Interviewer: The target is a DUF503 domain-containing protein from Candidatus Coatesbacteria.

Target sequence: MLYVGVLEAELFIPEARSKKERRRVVNSLKERARSRYKIAAAEVGDADRLQAATLAFATAAGSCTTVEETLDTIERLVYSGEAEVTWIRRAVRSAEELWD

Starting minibinder: MEEIIFNRREFEAIEVETRRGKVLALRRRRGSEELTLPVFYLPEEGKAYLAYMGKPYQVIFEGDRIILRKLDMTMRELYEIVKDSYGNYEELLR

The two are predicted to dock like this:
Amino acid sequence: MLYVGVLEAELFIPEARSKKERRRVVNSLKERARSRYKIAAAEVGDADRLQAATLAFATAAGSCTTVEETLDTIERLVYSGEAEVTWIRRAVRSAEELWD
Amino acid sequence: MEEIIFNRREFEAIEVETRRGKVLALRRRRGSEELTLPVFYLPEEGKAYLAYMGKPYQVIFEGDRIILRKLDMTMRELYEIVKDSYGNYEELLR
Repeated sequence: MLYVGVLEAELFIPEARSKKERRRVVNSLKERARSRYKIAAAEVGDADRLQAATLAFATAAGSCTTVEETLDTIERLVYSGEAEVTWIRRAVRSAEELWD
Repeated sequence: MEEIIFNRREFEAIEVETRRGKVLALRRRRGSEELTLPVFYLPEEGKAYLAYMGKPYQVIFEGDRIILRKLDMTMRELYEIVKDSYGNYEELLR
């Protein structure tokens, strides 16, 4: 059965004194998620905030356990970065929840 | 003076491993959904803080409630207060 997991993380980037520095921090997390774990990653929300960013991640698998483990890995990745995490929210949805 | 009120019974205190070390966080689980809020504790003042949806709050534990009281400051100002406050939070969890 299909399961889809999503995770949103809000970041405060105290060292972002320029748009270049902000982009470096944000892109580093996105690229590590994509290349290391083969998951979808995107910046969402208002990108005009110099010292804040919202990142979204998504994964799919044939079991809830696999999706949950991937979300745990993403969460650890996000916490290991240069930015301060201010909140994380995540959810898992089954095929029945998505299609019905 | 804006306040957000959470049901304390819905939250658990956990430790999260960050680049700067272990940090206290409040986690709420509702079925397959999960919210995690890192907390900054200042033991010198006996106060806890967090940022939620881009705004800084003082965290107050009162009976069965967690009260987020909005601070009259910027996120930068909050960060300057808490940036060196990764320490022992056992007293906060009493």

Designer: The structures here are computed, and every effect on binding is a prediction drawn from them, not a measurement.

Interviewer: What does Glu17Gln do in the binder's second strand?

Designer: It is predicted to be tolerated, with no real change. Either side chain only grazes target Tyr79, so the charge probably matters little. The starting design remains the current lead.

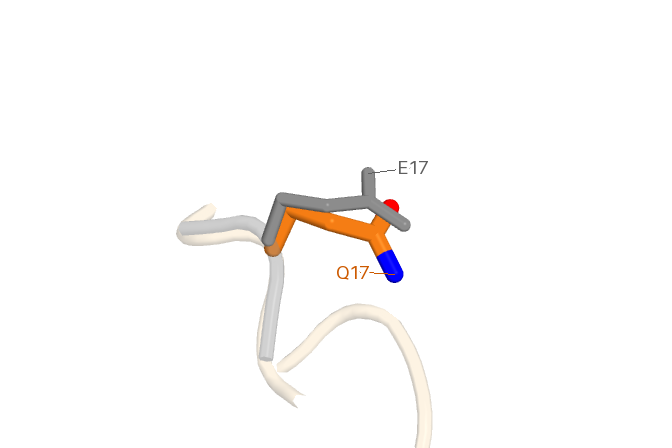
Glu17Gln, with the old side chain gray and the new one orange; target residues, blue in close-ups, are too distant to appear here. Dashes in these pictures mark polar contacts in a single prediction; the text follows the consensus of the predictions, so the two can differ.

Interviewer: What about Val16Met, Glu33Trp and Met75Phe together?

Designer: That mutant underperforms badly in silico and is dropped. Met16 rests against target Tyr79 as valine did, and Phe75, in the binder's helix, keeps target Phe12 while adding Thr86. Trp33 lies against target Ala91 and Arg93 but cannot make glutamate's salt bridge to that arginine. Losing the charge pair is a plausible cost, though the edits aren't separated.

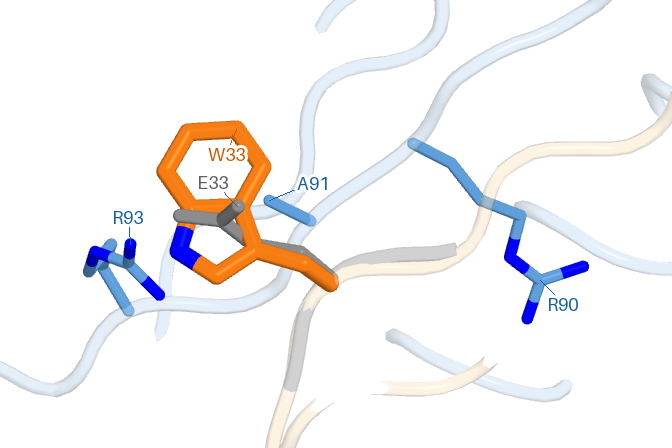
Glu33Trp beside target Arg90, Ala91 and Arg93.

Interviewer: And Ser32Arg with Arg76Gln?

Designer: The pair outperforms the current lead in silico and takes its place. In a binder loop, Arg32 keeps the packing and backbone-to-backbone hydrogen bond with target Val92, but loses serine's other hydrogen bonds to Val92 and Arg93. In the helix, Gln76 still hydrogen-bonds to target Gln51 and trades Pro14 for Phe12. These contacts don't readily explain the gain.

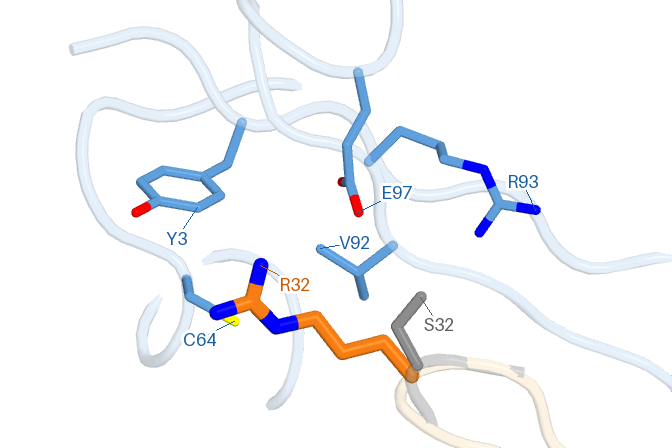
Ser32Arg near target Cys64, Val92, Arg93 and Glu97.

Interviewer: How do Leu35Glu and Ala51Gly fare?

Designer: They are predicted to be severely damaging, and the model no longer places the binder reliably. Leu35, in the fourth strand, only brushed target Ile88 and Arg89, while Ala51, in the sixth, sat against target Thr86. Glycine removes that small packing surface and tends to loosen strands, and glutamate puts charge where a greasy side chain was. Either could be responsible, and neither is kept.

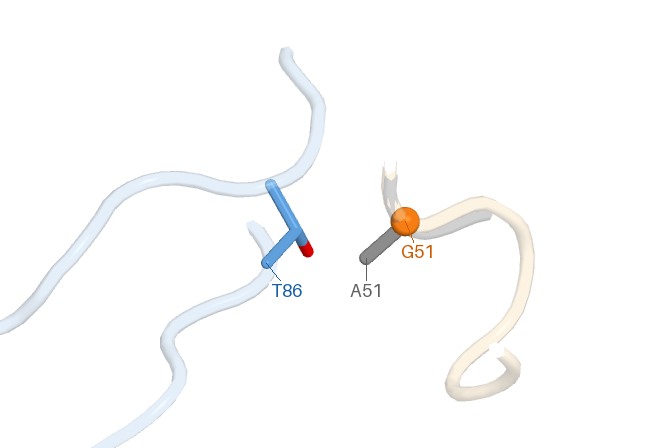
Ala51Gly overlaid on the earlier pose, beside target Thr86.

Interviewer: What happens with Thr36Phe and Gln76Glu?

Designer: This mutant underperforms in silico, so the current lead stands. Phe36 keeps the backbone hydrogen bond to target Ile88 and adds packing against Glu75, Ile88 and Arg90. However, Glu76 gives up glutamine's hydrogen bond to target Gln51 and most of its contact with Phe12, and binder Leu37 leaves target Trp87. The result can't be pinned on the ring or the new charge alone.

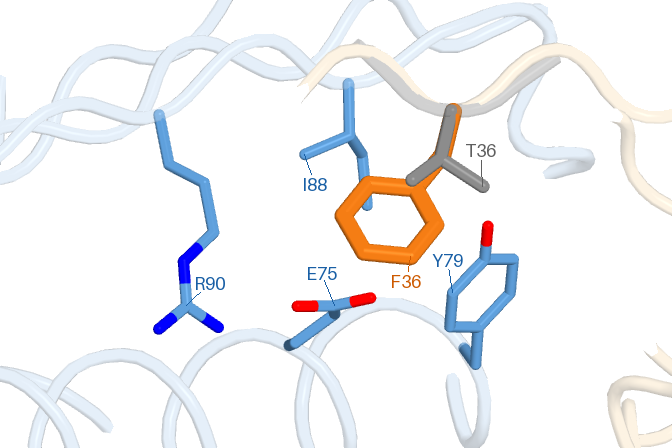
Thr36Phe among target Glu75, Tyr79, Ile88 and Arg90.

Interviewer: Take Arg20Lys, Glu34Ala and Gln76Gly.

Designer: They are predicted to be tolerated, about level with the current lead, which stays. Lys20 preserves the salt bridge to target Glu84. Ala34 keeps the backbone bond and packing with target Arg90 while removing a negative charge near target Glu75. Gly76 loses target Gln51 and scarcely reaches Phe12. Either these changes matter little or they offset each other.

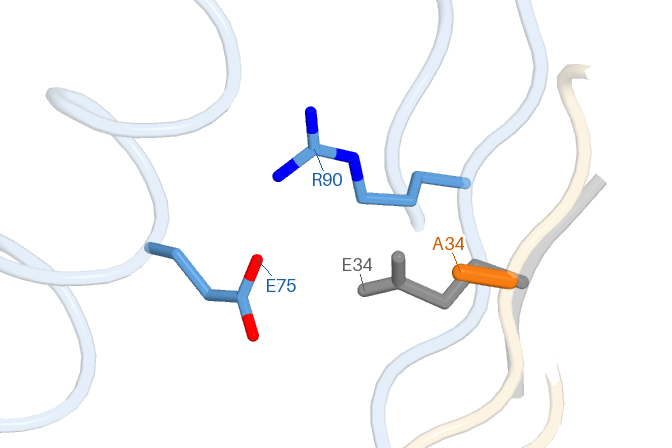
Glu34Ala with target Glu75 and Arg90.

Interviewer: What comes of Arg32Gln, Leu35Ala and Ala51Glu?

Designer: A large loss in silico: the mutant underperforms, has no dependable docked position and is discarded. Binder Arg32 had held target Val92, and Ala51 had touched Thr86. Glutamate may fit poorly in alanine's small space, and trimming Leu35 may weaken the binder's own packing, but both ideas are inferences.

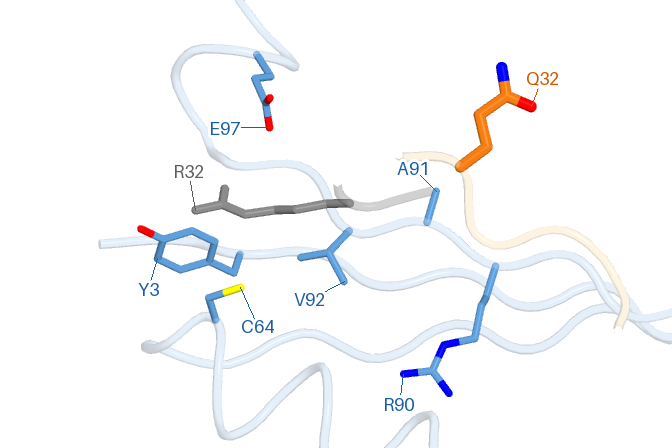
Arg32Gln overlaid on the earlier pose, near target Cys64, Ala91 and Val92.

Interviewer: Suppose the fourth strand gets Glu34Phe, Leu35Phe and Pro38Phe.

Designer: The combination is predicted to be damaging and isn't adopted. Phe34 keeps target Arg90, and Phe35 reaches target Trp87 as binder Leu37 loses it. Phe38 extends proline's packing on target Tyr79 and Val85 across Thr86, Trp87 and Ile88. It also makes a backbone hydrogen bond to Thr86, using an amide hydrogen that proline lacks. The broader contact doesn't account for the decline.

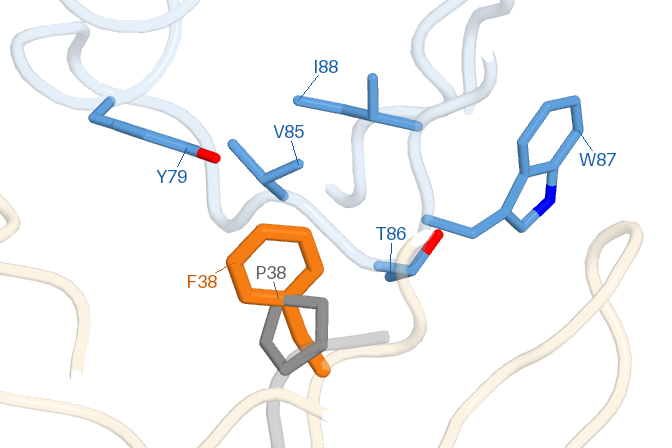
Pro38Phe alongside target Tyr79 and Val85 through Ile88.

Interviewer: Where do Leu35Arg and Tyr52Gln land?

Designer: Far below the current lead. The mutant underperforms in silico, with no credible binding arrangement, and is set aside. Binder Tyr52 had packed against target Trp87, and glutamine offers no ring to replace it. Position 35 also loses its large hydrophobic side chain, a feature shared by every mutant so far that fails to dock, though never as a lone edit.

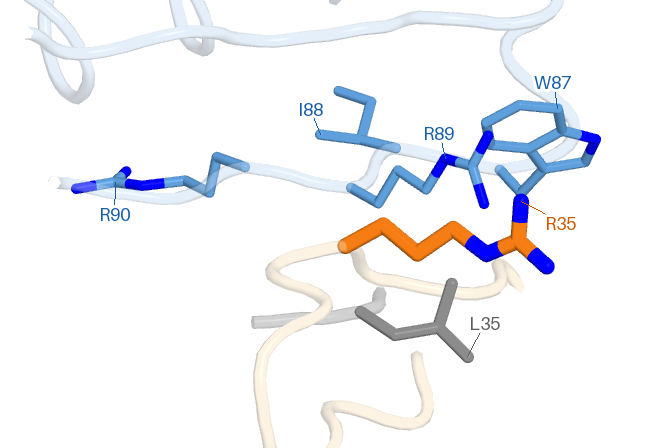
Leu35Arg overlaid on the earlier pose, by target Trp87, Ile88, Arg89 and Arg90.

Interviewer: How about Val16Ile, Arg32Glu and Glu34Tyr?

Designer: Together they are predicted to be damaging, and the current lead is unchanged. Ile16 keeps target Tyr79, although binder Pro38 loses it, and Tyr34 keeps target Arg90. Glu32 still holds target Val92 but brings a negative charge close to target Glu68. That repulsion may cancel any benefit of removing the acid at position 34.

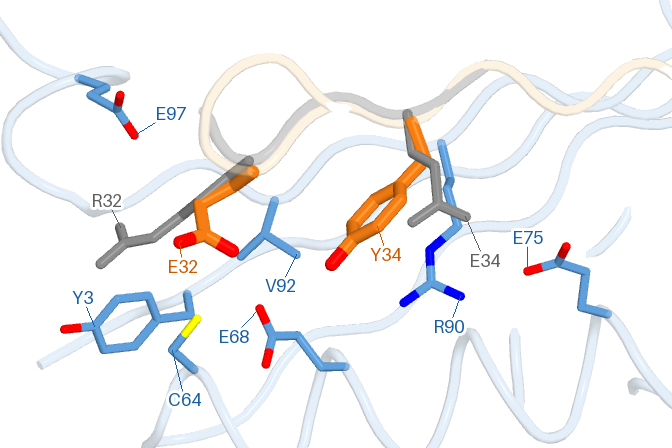
Arg32Glu and Glu34Tyr near target Glu68, Glu75, Arg90 and Val92.

Interviewer: What does Leu37Pro do by itself?

Designer: It is predicted to be highly damaging, leaving the binder's placement uncertain, so leucine stays. Leu37 packed against target Trp87 from within the strand that pairs with the target's sheet. Proline restricts the backbone and cannot donate a hydrogen bond, so it probably distorts that strand.

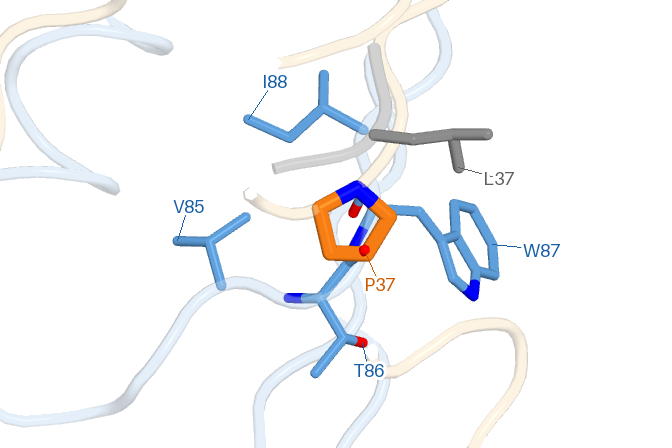
Leu37Pro overlaid on the earlier pose, opposite target Val85 through Ile88.

Interviewer: And Glu34Ile, Pro38Arg and Lys83Arg?

Designer: This set is predicted to be advantageous and becomes the current lead. Ile34, a good strand former, keeps target Arg90 without repelling target Glu75. Arg38 gives up proline's contacts with target Tyr79 and Val85, but packs and backbone-bonds with Thr86 and forms a salt bridge to Glu84. In the helix, neither lysine nor arginine at 83 makes a stable target contact in this comparison. Phe38 made the same backbone bond, so better charge matching may be the difference, though no edit is isolated.

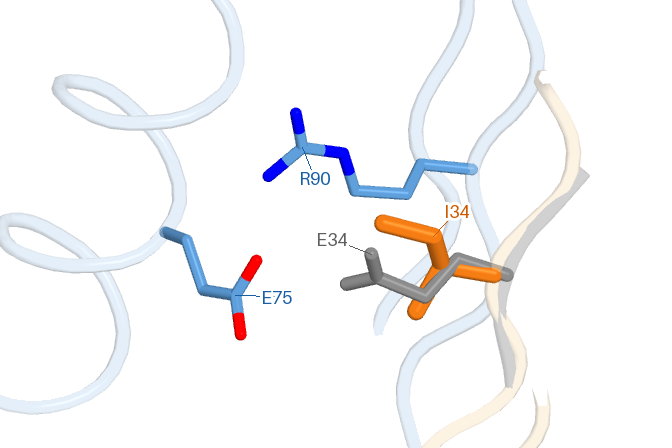
Glu34Ile next to target Glu75 and Arg90.

Interviewer: What follows from Arg38Asp and Met75Glu?

Designer: The mutant underperforms drastically in silico, yields no trustworthy complex and is dropped. Aspartate would replace the salt bridge to target Glu84 with like charges, while glutamate would put an acid where binder Met75 packed against target Phe12. Either mismatch could contribute.

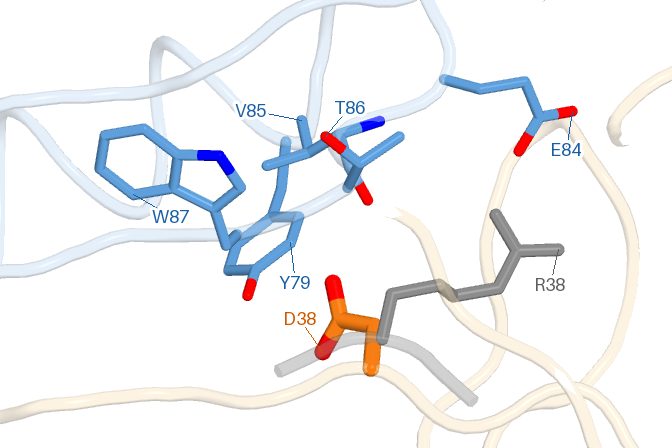
Arg38Asp overlaid on the earlier pose, near target Glu84, Val85 and Thr86.

Interviewer: Does Ile34Val change anything?

Designer: Essentially nothing; it is predicted to be tolerated, and the current lead keeps isoleucine. Valine makes the same backbone bond and packing with target Arg90, so the extra carbon seems dispensable.

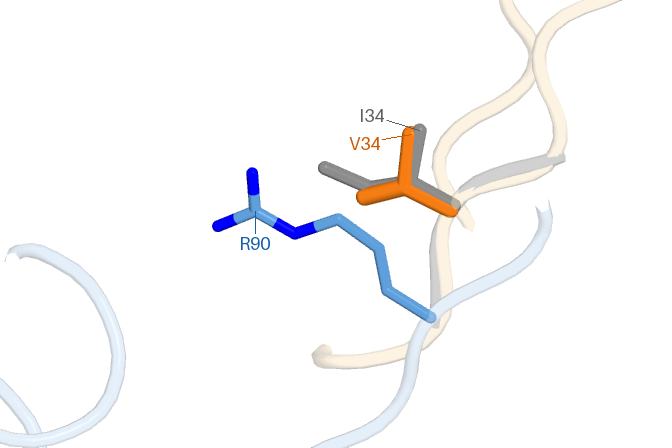
Ile34Val beside target Arg90.

Interviewer: What about Leu35Phe, Thr36Ile and Met53Arg?

Designer: In silico they roughly match the current lead, without replacing it. Phe35 gains packing on target Trp87, and Ile36 keeps the backbone bond to target Ile88. In a binder loop, Arg53 loses methionine's packing on target Trp87 and Arg89, only skimming Trp87 and Glu10. Phenylalanine may compensate for that, and it shows that position 35 can accept another large hydrophobic residue.

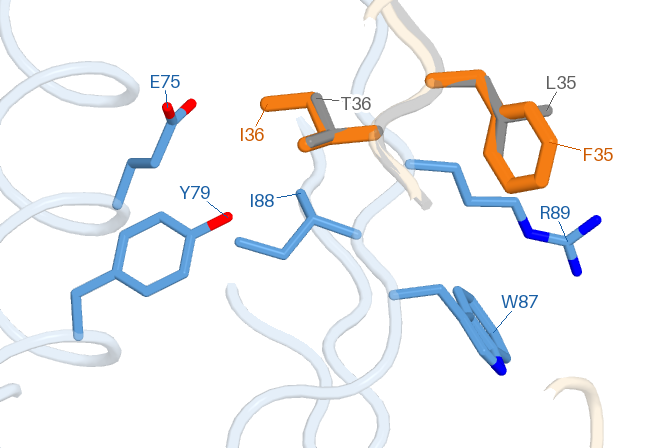
Thr36Ile and Leu35Phe near target Tyr79, Trp87, Ile88 and Arg89.

Interviewer: How does Thr36Tyr do alone?

Designer: It outperforms the current lead in silico and is carried forward. Threonine offered just the backbone bond to target Ile88. Tyrosine keeps that and spreads its ring over target Tyr79, Val85, Trp87 and Ile88, so covering this hydrophobic patch probably explains the gain. The earlier Phe36 sat differently, toward target Glu75 and Arg90, and came with another edit. Other contacts shift too: binder Thr18 moves from target Tyr79 to Glu84, and binder Arg19 loses its backbone bond to Tyr79.

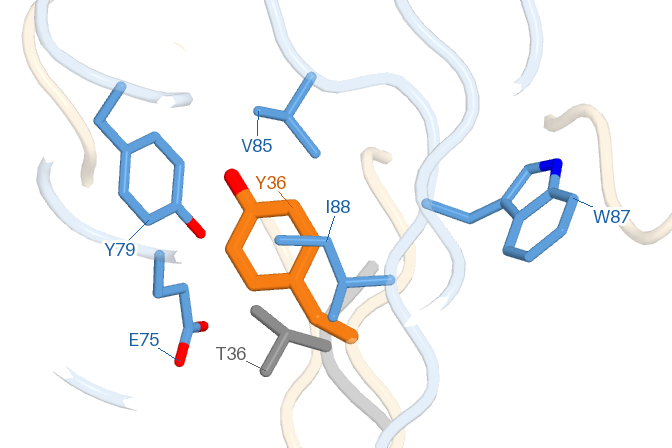
Thr36Tyr with target Tyr79, Val85, Trp87 and Ile88.

Interviewer: What is the effect of Tyr86His, in a loop after the binder's helix?

Designer: It is predicted to be strongly damaging, so tyrosine stays. In the current lead, Tyr86 packs against and hydrogen-bonds to target Glu84. The shorter histidine makes no lasting target contact, and binder Arg83 loses a hydrogen bond it had acquired to the backbone of target Pro14. New bonds from binder Arg20 to Glu84 and Gln76 to target Gln51 don't compensate, suggesting that tyrosine's reach matters.

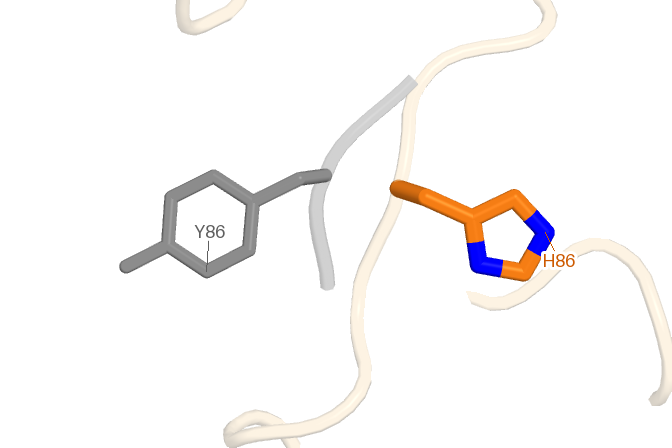
Tyr86His with the earlier binder overlaid on the new pose and no target residue near enough to draw.

Interviewer: And Val16Phe, Arg20His and Arg32Tyr?

Designer: That mutant underperforms by a wide margin in silico and isn't kept. Phe16 loses valine's contact with target Tyr79. His20 leaves target Pro14 and only brushes Glu15 and Glu84. Tyr32 packs against target Cys64, Glu68 and Val92 but loses the backbone bond to Val92. The rings may fit poorly at these sites, though the blame can't be divided.

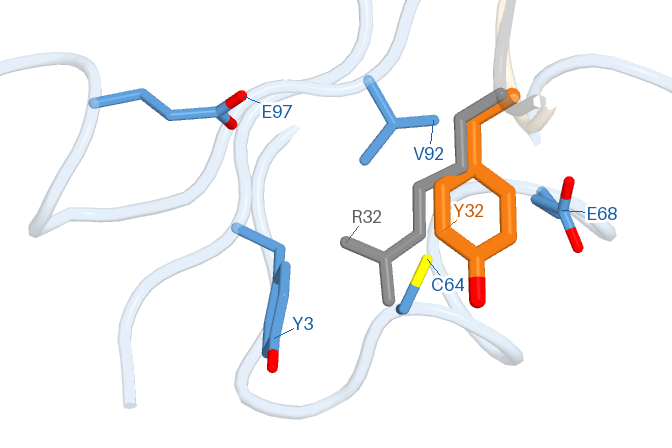
Arg32Tyr among target Cys64, Glu68 and Val92.

Interviewer: Which design comes out best overall?

Designer: The one carrying Ser32Arg, Glu34Ile, Thr36Tyr, Pro38Arg, Arg76Gln and Lys83Arg. It far outperforms the start in silico, with a confidently predicted interface.

Final sequence: MEEIIFNRREFEAIEVETRRGKVLALRRRRGREILYLRVFYLPEEGKAYLAYMGKPYQVIFEGDRIILRKLDMTMQELYEIVRDSYGNYEELLR

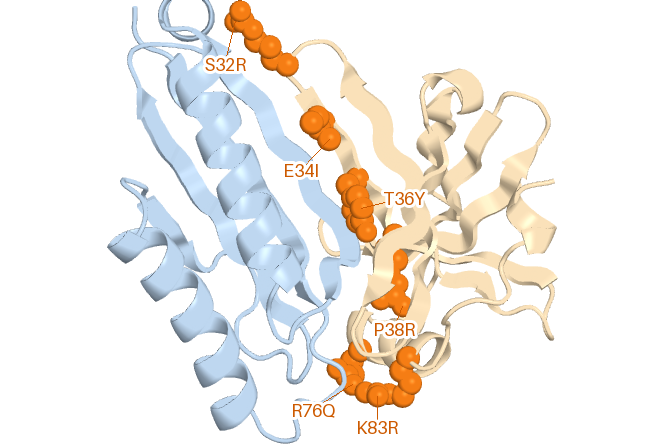
The final complex, with the target pale blue, the binder pale orange and side chains that differ from the start as orange spheres.

Interviewer: So what does this target want from a binder?

Designer: The predictions favor an unbroken strand paired with the target's own, with backbone bonds from binder positions 32, 34, 36 and 38 to target Val92, Arg90, Ile88 and Thr86. Along it, they favor arginine at 32, glutamate at 33 facing target Arg93, isoleucine or valine at 34, and arginine at 38 facing target Glu84. Tyrosine at 36, over the target's hydrophobic patch, is the best-supported single improvement.

Around that strand, the best model has binder Val16 against target Tyr79, binder Tyr52 and Met53 against target Trp87, and binder Tyr79 against target Phe12. Binder Arg83 bonds to target Pro14 and Gln51, and the long, hydrogen-bonding binder Tyr86 reaches target Glu84.

The predictions argue most directly against proline at binder position 37 and histidine at 86. Less certainly, because those edits came in groups, they disfavor acids at 32, 38, 51 or 75, small or charged residues at 35, and losing the ring at 52. Extra contact alone doesn't ensure better predicted binding; the favored designs combine it with intact backbone pairing and compatible charges.